Side-chain recognition in a minibinder designed against a Saccharospirillum phosphatase

The target was a phosphatase from Saccharospirillum, or possibly one domain of it.

Target sequence: MDSIRNFVQVTPNIGSAGQPRAEQLYLIVDHGYRHVINLGLSNHRDAVADEDRQLSELGVNYFHIPVPFDNPGPDQLRHFCLLMDLLRDEKVFVHCIMNYRASAFLYQYLTKLAGYDETRARSPVLDSWVLPSAWQALMSWTCQDIGLE

Starting binder: MKKYFLYFQNLSEKQLEKLLKIYLEMFPDIVSKDSSKKAIYEKILAQAEEQGVKFSKKEKKGVAKFVKREFGK

Co-folded model of the target and the binder:
Amino acid sequence: MDSIRNFVQVTPNIGSAGQPRAEQLYLIVDHGYRHVINLGLSNHRDAVADEDRQLSELGVNYFHIPVPFDNPGPDQLRHFCLLMDLLRDEKVFVHCIMNYRASAFLYQYLTKLAGYDETRARSPVLDSWVLPSAWQALMSWTCQDIGLE
Amino acid sequence: MKKYFLYFQNLSEKQLEKLLKIYLEMFPDIVSKDSSKKAIYEKILAQAEEQGVKFSKKEKKGVAKFVKREFGK
């Protein structure tokens, strides 16, 4: 898993990363993940064009919630949080292109629905990232802002 | 285009039900004010097929049960 771009094991059941290369998708299965959530845009040059088909052929569920980096919305975050909660007892691999979106979204899921305090929910990726204003806002959203009442 | 959602397989009935609630939120045009239960059921299957997903016979029964419970009262 460490060979995957910017990989961080956030919890025992949650791996996060940037975009895996196509030849690295087997590592996800080999490490026991059965679900992948991709937050990246499919038109990015590093996106794997048929990632969904390749993961499906490996027996892995694939969920794609495309999140524009310059305009993340509460709907995308809400859908992500609900999906993570659905899968709370399973190994889930969450990625985007650089692990910035994945780390921020996981912070919100962990603090809002999984009972983690802010220190435990904060990936090291977030410490090395100078958050743009849209992401500073997202990191401060409440359950009401997201619609997780 | 629209890889907003998803390839999935081998969901439990409880997981499928939760997923369908998310699914209806992601695709709100599946349910209109005048939609019959049959129309909602067919639109769920059509939307999934458009994304390359086919429900098993057991999963189709789960979808029908979900629609009846959520829209039959």

All structures and outcomes described here were computed, and none was measured.

The first mutant combined Tyr7Leu, Leu19Phe, Glu25Asp and Ala39Ser. On the binder's strand, Tyr7 had packed against the target's Asp52 and paired backbones with its Tyr62. In the first helix, Leu19 had touched the target's Leu86, and Glu25 had formed a salt bridge with Arg78 and a hydrogen bond with His79. Ala39 had no steady target contact. Predicted binding moved upward, and this mutant became the running best. Leu7 and Asp25 preserved the old interactions, with Asp25 also packing on His79. Phe19 only grazed the target's Phe63 and Leu86, and Ser39 stayed clear. The shorter acid may have fitted more snugly, but no mutation could be credited alone.

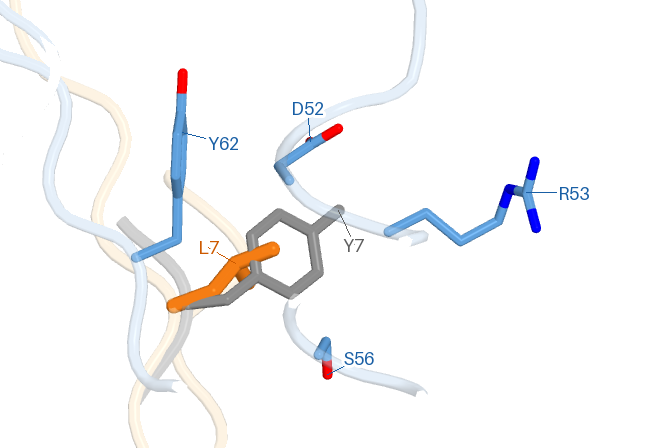
Tyr7Leu near the target's Asp52, Ser56 and Tyr62, with the old side chain gray, the new one orange and target residues blue. Here and below, any dashes link polar atoms that lie close in one sampled model; the description keeps to bonds found in a majority of the models.

Tyr4Leu changed a binder loop residue that had packed on the target's Ile65 and His79 and hydrogen-bonded to the latter. The model indicated that this mutation would compromise binding, and it was dropped. Leu4 lay against the target's Phe63 instead. Leucine lacks tyrosine's reach and hydroxyl, and new contacts from binder residues 5, 7 and 10 apparently did not make up the loss.

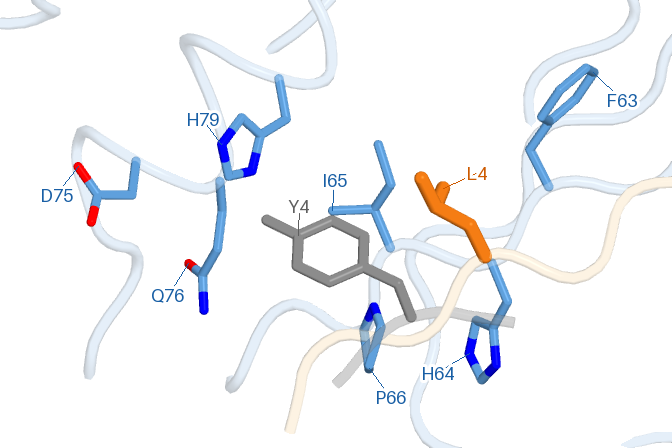
Tyr4Leu among the target's Phe63, Ile65 and His79.

Another mutant joined Tyr4Leu to Phe19Leu, Ile22Ser and Asp25Glu. Tyr4 and Asp25 had both engaged the target's His79, Phe19 had brushed Phe63 and Leu86, and Ile22 had rested on Leu82 and Leu86. Under these mutations, computed affinity fell steeply, and they were discarded. No reliable pose emerged. A small polar serine would cover two leucines poorly, which may have compounded the cost of Tyr4Leu.

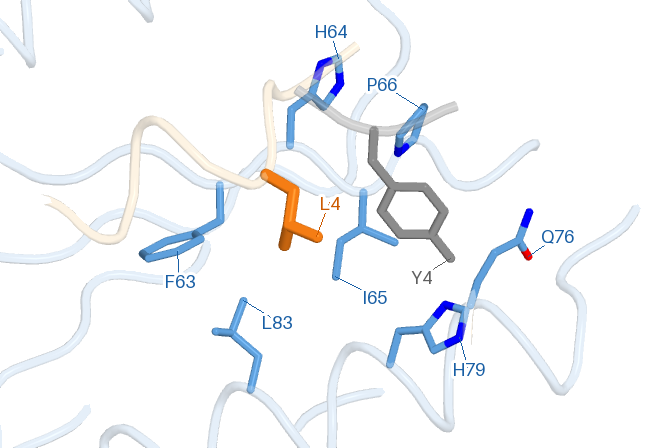
Tyr4Leu overlaid on the earlier pose, near the target's Phe63, Ile65 and His79.

Leu7Phe, Phe19Tyr, Asp25Glu and Gln47Phe came next. Leu7 had lain against the target's Asp52, Phe19 near Leu86, and Asp25 against Arg78 and His79, while Gln47 had no lasting contact. The predicted effect on binding was strongly negative, and the running best stood. The model could not place this binder with confidence, leaving the cause open. Ring size at position 7 was a doubtful explanation, since the starting design had accommodated tyrosine there.

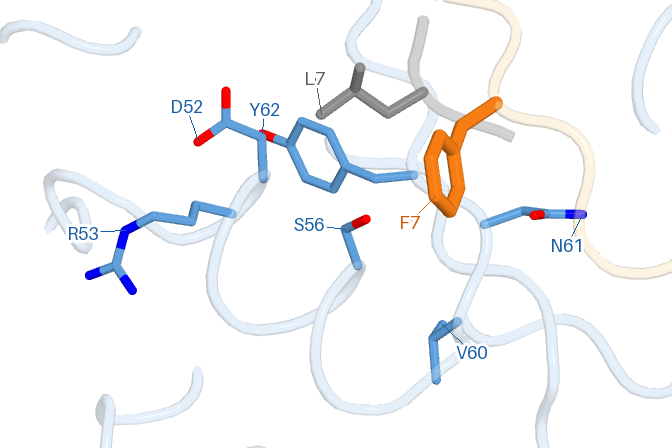
Leu7Phe overlaid on the earlier pose, near the target's Asp52, Ser56 and Tyr62.

Tyr4Asp, Phe5Asn, Leu7Val and Phe19Trp were made together. Tyr4 had touched the target's Ile65 and His79, Phe5 and Leu7 had paired backbones with His64 and Tyr62, and Phe19 had skimmed Phe63 and Leu86. The predicted direction of binding was downward, and the set was rejected. Its pose was uncertain. Aspartate and asparagine generally favor strands less than aromatic residues do, so the paired segment may have loosened.

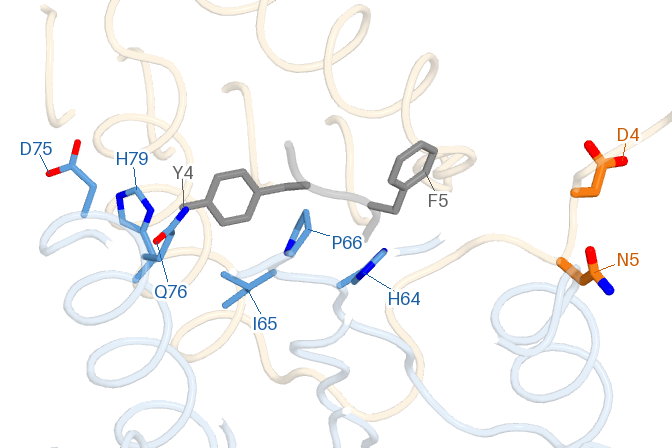
Tyr4Asp and Phe5Asn overlaid on the earlier pose, beside the target's His64, Ile65 and His79.

The next mutant carried Tyr4His, Phe5Tyr, Gln9Tyr and Lys18Val. Tyr4 had hydrogen-bonded to the target's His79, the backbones of Phe5 and Gln9 had bonded to His64 and Asn61, and Lys18 had packed on Leu86. In the model, these mutations left binding essentially untouched, and none was kept. His4 made only glancing contacts, but both backbone interactions survived. Tyr5 added packing on the target's Asp52 and Tyr62, Tyr9 hydrogen-bonded to Ser56 and packed on Asn61, and Val18 still covered Leu86. Gains along the strand may have offset the loss at position 4.

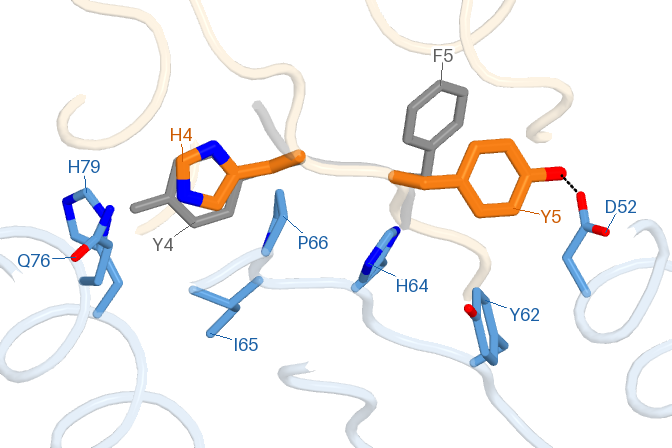
Tyr4His and Phe5Tyr near the target's Asp52, Tyr62, His64 and His79.

Ile22Phe altered the binder residue lying on the target's Leu82 and Leu86. Under this single mutation, modelled affinity dropped sharply, and isoleucine was retained. No dependable pose was found. Both side chains are hydrophobic, so shape was the likelier issue: a rigid ring may not have fitted between the two helices.

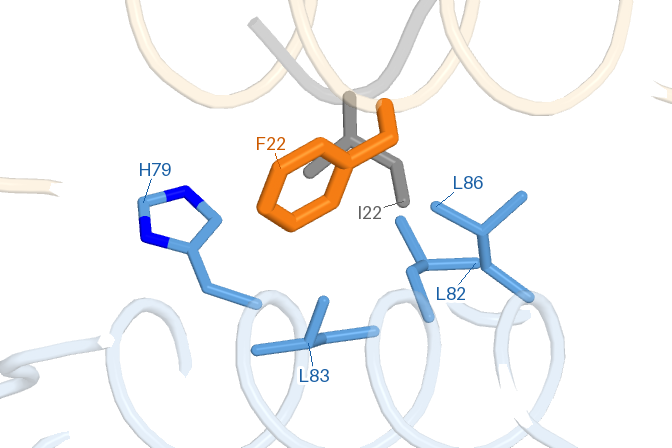
Ile22Phe facing the target's His79, Leu82, Leu83 and Leu86.

Leu7Val shortened a strand residue that had packed on the target's Asp52 and paired with Tyr62. Its predicted effect on binding was about neutral, so the running best was unchanged. Val7 lost the Asp52 contact but kept the backbone pairing, and the binder's Gln9 gained packing on the target's Gly59. The main chain seemed to matter more here than side-chain length.

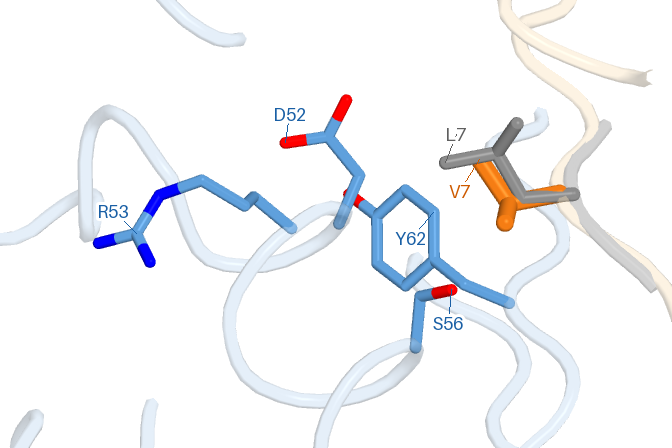
Leu7Val beside the target's Asp52, Ser56 and Tyr62.

Lys3Ala, Phe5Trp, Gln15Leu and Asp25Glu followed. Lys3 had barely reached the target, Phe5 had paired with its His64, Gln15 had packed on Leu86 and hydrogen-bonded to Glu90, and Asp25 had engaged Arg78 and His79. Predicted binding went down, and the mutant was set aside. Ala3 remained marginal, Trp5 lost the backbone pairing, Leu15 kept only the packing, and Glu25 kept only the salt bridge. The binder's Gln9 also lost its bond to the target's Asn61. Shedding hydrogen bonds along both strand and helix probably explained the decline.

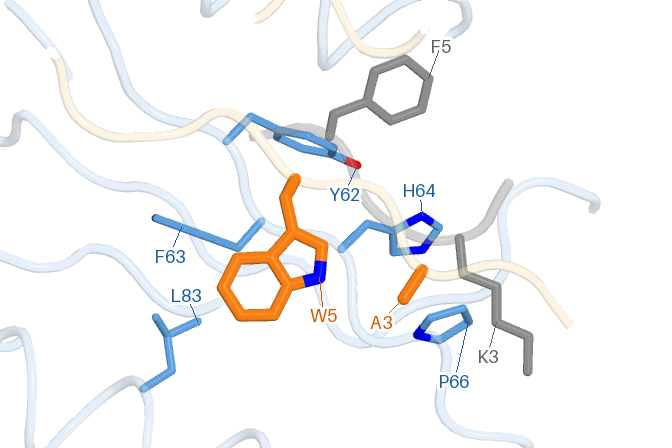
Phe5Trp and Lys3Ala near the target's Tyr62, Phe63 and His64, with the old binder overlaid on the new pose.

Tyr4Leu was then combined with Gln9Gly, Lys18Ser and Asp25Glu. Tyr4 and Asp25 had flanked the target's His79, Gln9 had bonded through its backbone to Asn61, and Lys18 had leaned on Leu86. The model suggested that binding would be severely compromised, and nothing was carried forward. The binder had no convincing placement. Glycine may have made the strand's end too flexible, and serine offers little to pack against leucine, but neither was tested alone.

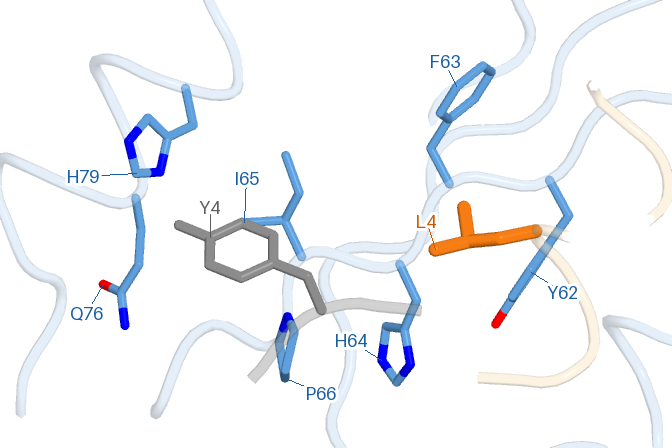
Tyr4Leu overlaid on the earlier pose, near the target's Phe63, His64, Ile65 and His79.

Tyr4Phe, Phe8Gln, Asp25Gln and Met26Ser formed another mutant. Tyr4, Asp25 and Met26 had all contacted the target's His79, Asp25 had also paired with Arg78, and Phe8 had packed on Asn61 and Phe63. Under these mutations, expected affinity moved far downward, and the set was abandoned. The pose could not be trusted. Removing a hydroxyl, a ring, a charge and a long nonpolar chain at once plausibly weakened several anchors.

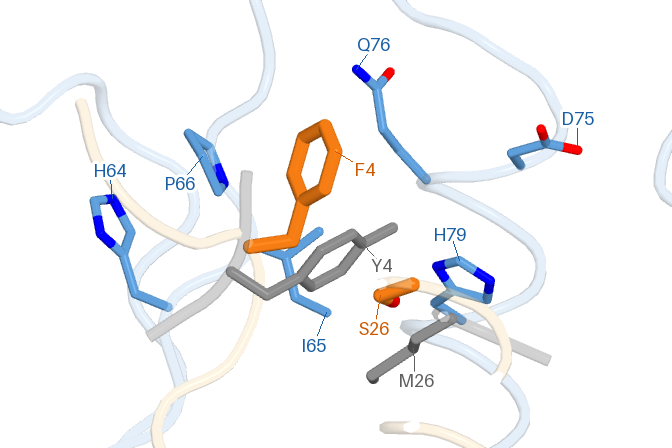
Tyr4Phe and Met26Ser near the target's Ile65, Gln76 and His79.

Val53Ser changed a binder loop residue with no steady target contact. Its predicted effect on binding was strongly positive, and this mutant became the running best. Ser53 also stayed away from the target, but the binder's Tyr4 gained packing on the target's Pro66, as did Leu7 on Ser56. Serine may have suited the loop and let the binder settle differently, although the contacts hardly explained so large a gain.

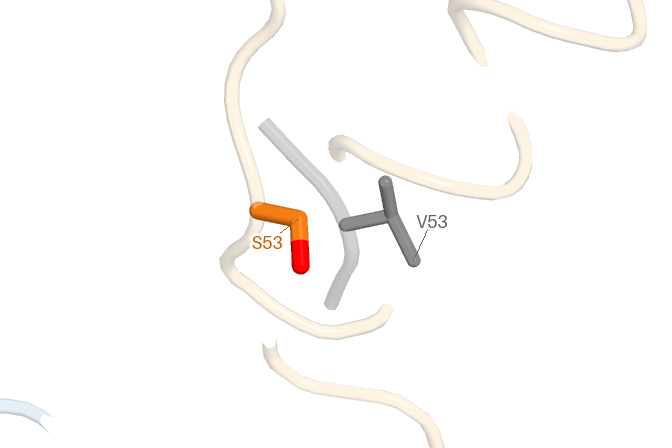
Val53Ser, with no target residue near enough to be drawn.

Gln9Ala, Asp25Glu, Met26Gln and Lys60Arg were introduced into that design. Gln9 now touched the target's Ser56, Gly59 and Asn61, Asp25 held Arg78 and His79, Met26 packed on His79, and Lys60 had no stable contact. Computed binding turned sharply downward, and the mutant was rejected. Glu25 kept its partners and Arg60 found none, but Ala9 retained only the backbone bond and Gln26 scarcely reached His79. The binder's Gln15 and Ile22 gained contacts, while Phe5 and Leu7 lost their backbone pairing, suggesting a shift at the strand's expense.

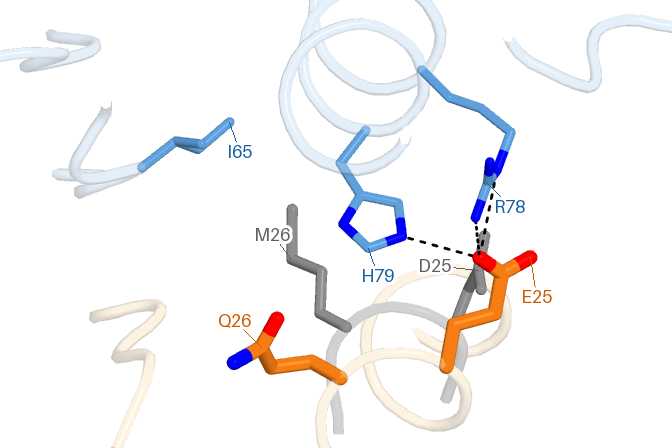
Asp25Glu and Met26Gln beside the target's Ile65, Arg78 and His79.

Ala48Leu enlarged a residue in the binder's second helix that had no regular target contact. According to the model, it would badly compromise binding, and alanine stayed. Leu48 did not engage the target either, yet the binder's Tyr4 and Phe5 lost packing on the target's Pro66 and Asp52, respectively. The extra bulk may have disturbed the binder's own fold.

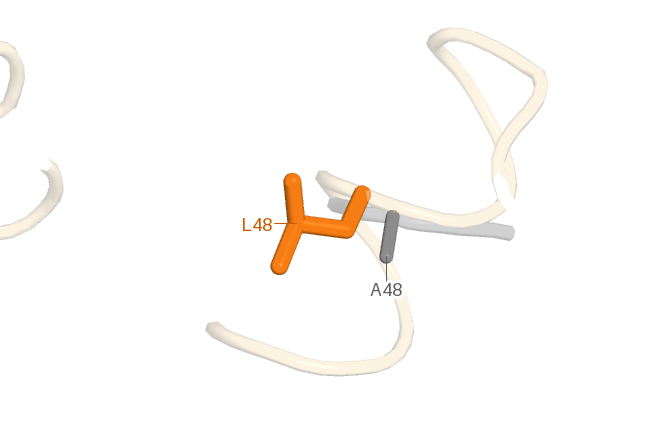
Ala48Leu, with no target residue within drawing range.

Met26Ser, made alone, shortened a binder side chain that had packed on the target's His79. Under this mutation, predicted affinity fell a long way, and it was not adopted. Ser26 barely met His79. The binder's Phe8 lost the target's Asn61, and Ile22 exchanged Leu86 for Leu83. Since glutamine had also made little contact here, methionine's nonpolar character probably mattered along with its length.

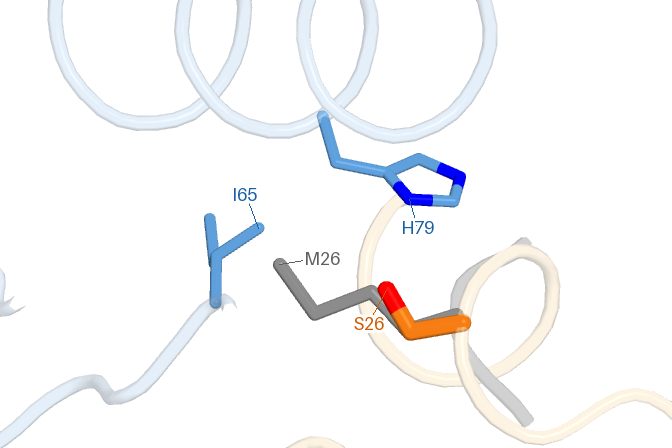
Met26Ser near the target's Ile65 and His79.

Lys37Ala removed a charge from the binder's second helix, at a position without steady target contact. The modelled effect on binding was roughly neutral, and the running best remained. Ala37 was equally uninvolved, consistent with a position that neither met the target nor supported the interface.

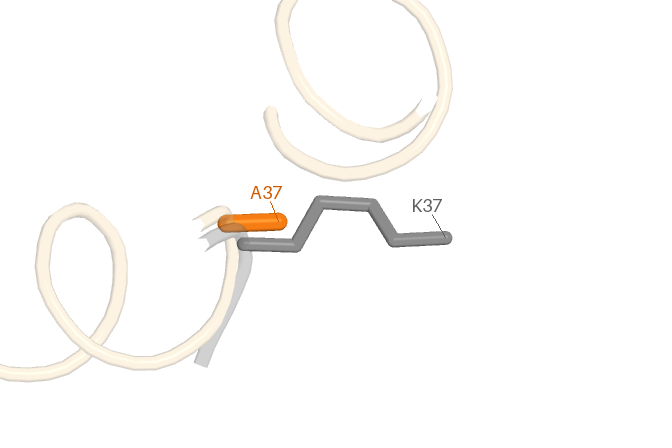
Lys37Ala, with no target residue close enough to show.

The best design overall was the Val53Ser mutant, which also carried Tyr7Leu, Leu19Phe, Glu25Asp and Ala39Ser. Its predicted binding was far better than that of the start, and its interface was modelled with confidence.

Final binder: MKKYFLLFQNLSEKQLEKFLKIYLDMFPDIVSKDSSKKSIYEKILAQAEEQGSKFSKKEKKGVAKFVKREFGK

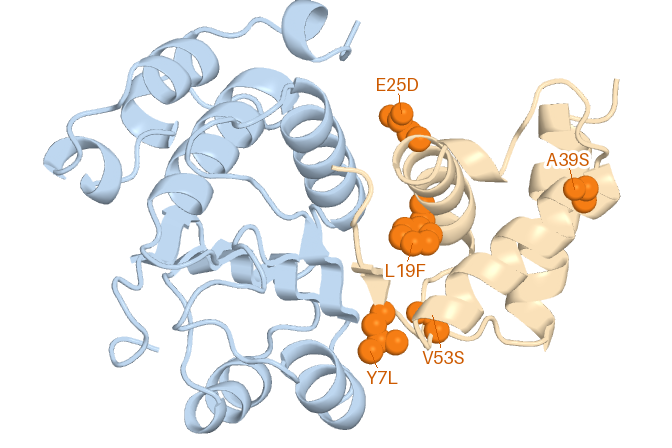
The final complex, with the target pale blue, the binder pale orange and side chains differing from the start as orange spheres.

The predictions favored a binder that gripped this target with both a strand and a helix. Binder residues 5, 7 and 9 made backbone hydrogen bonds to the target's His64, Tyr62 and Asn61, with leucine or valine acceptable at 7, while Leu6 and Phe8 covered the target's Phe63. Around the target's His79, the favored binder residues were tyrosine at 4, long nonpolar methionine at 26 and an acid at 25 that also reached Arg78. Aspartate appeared preferable there, though it was never compared with glutamate in isolation. The target's Leu82 and Leu86 were best matched by compact, branched Ile22, with the binder's Gln15, Lys18 and Phe19 adding packing on Leu86 and Gln15 bonding to Glu90. Away from the interface, the predictions favored serine at binder position 53 and a small residue at 48. They weighed against leucine at 4 or 48, phenylalanine at 22, serine at 26 and combinations that broke the backbone pairing.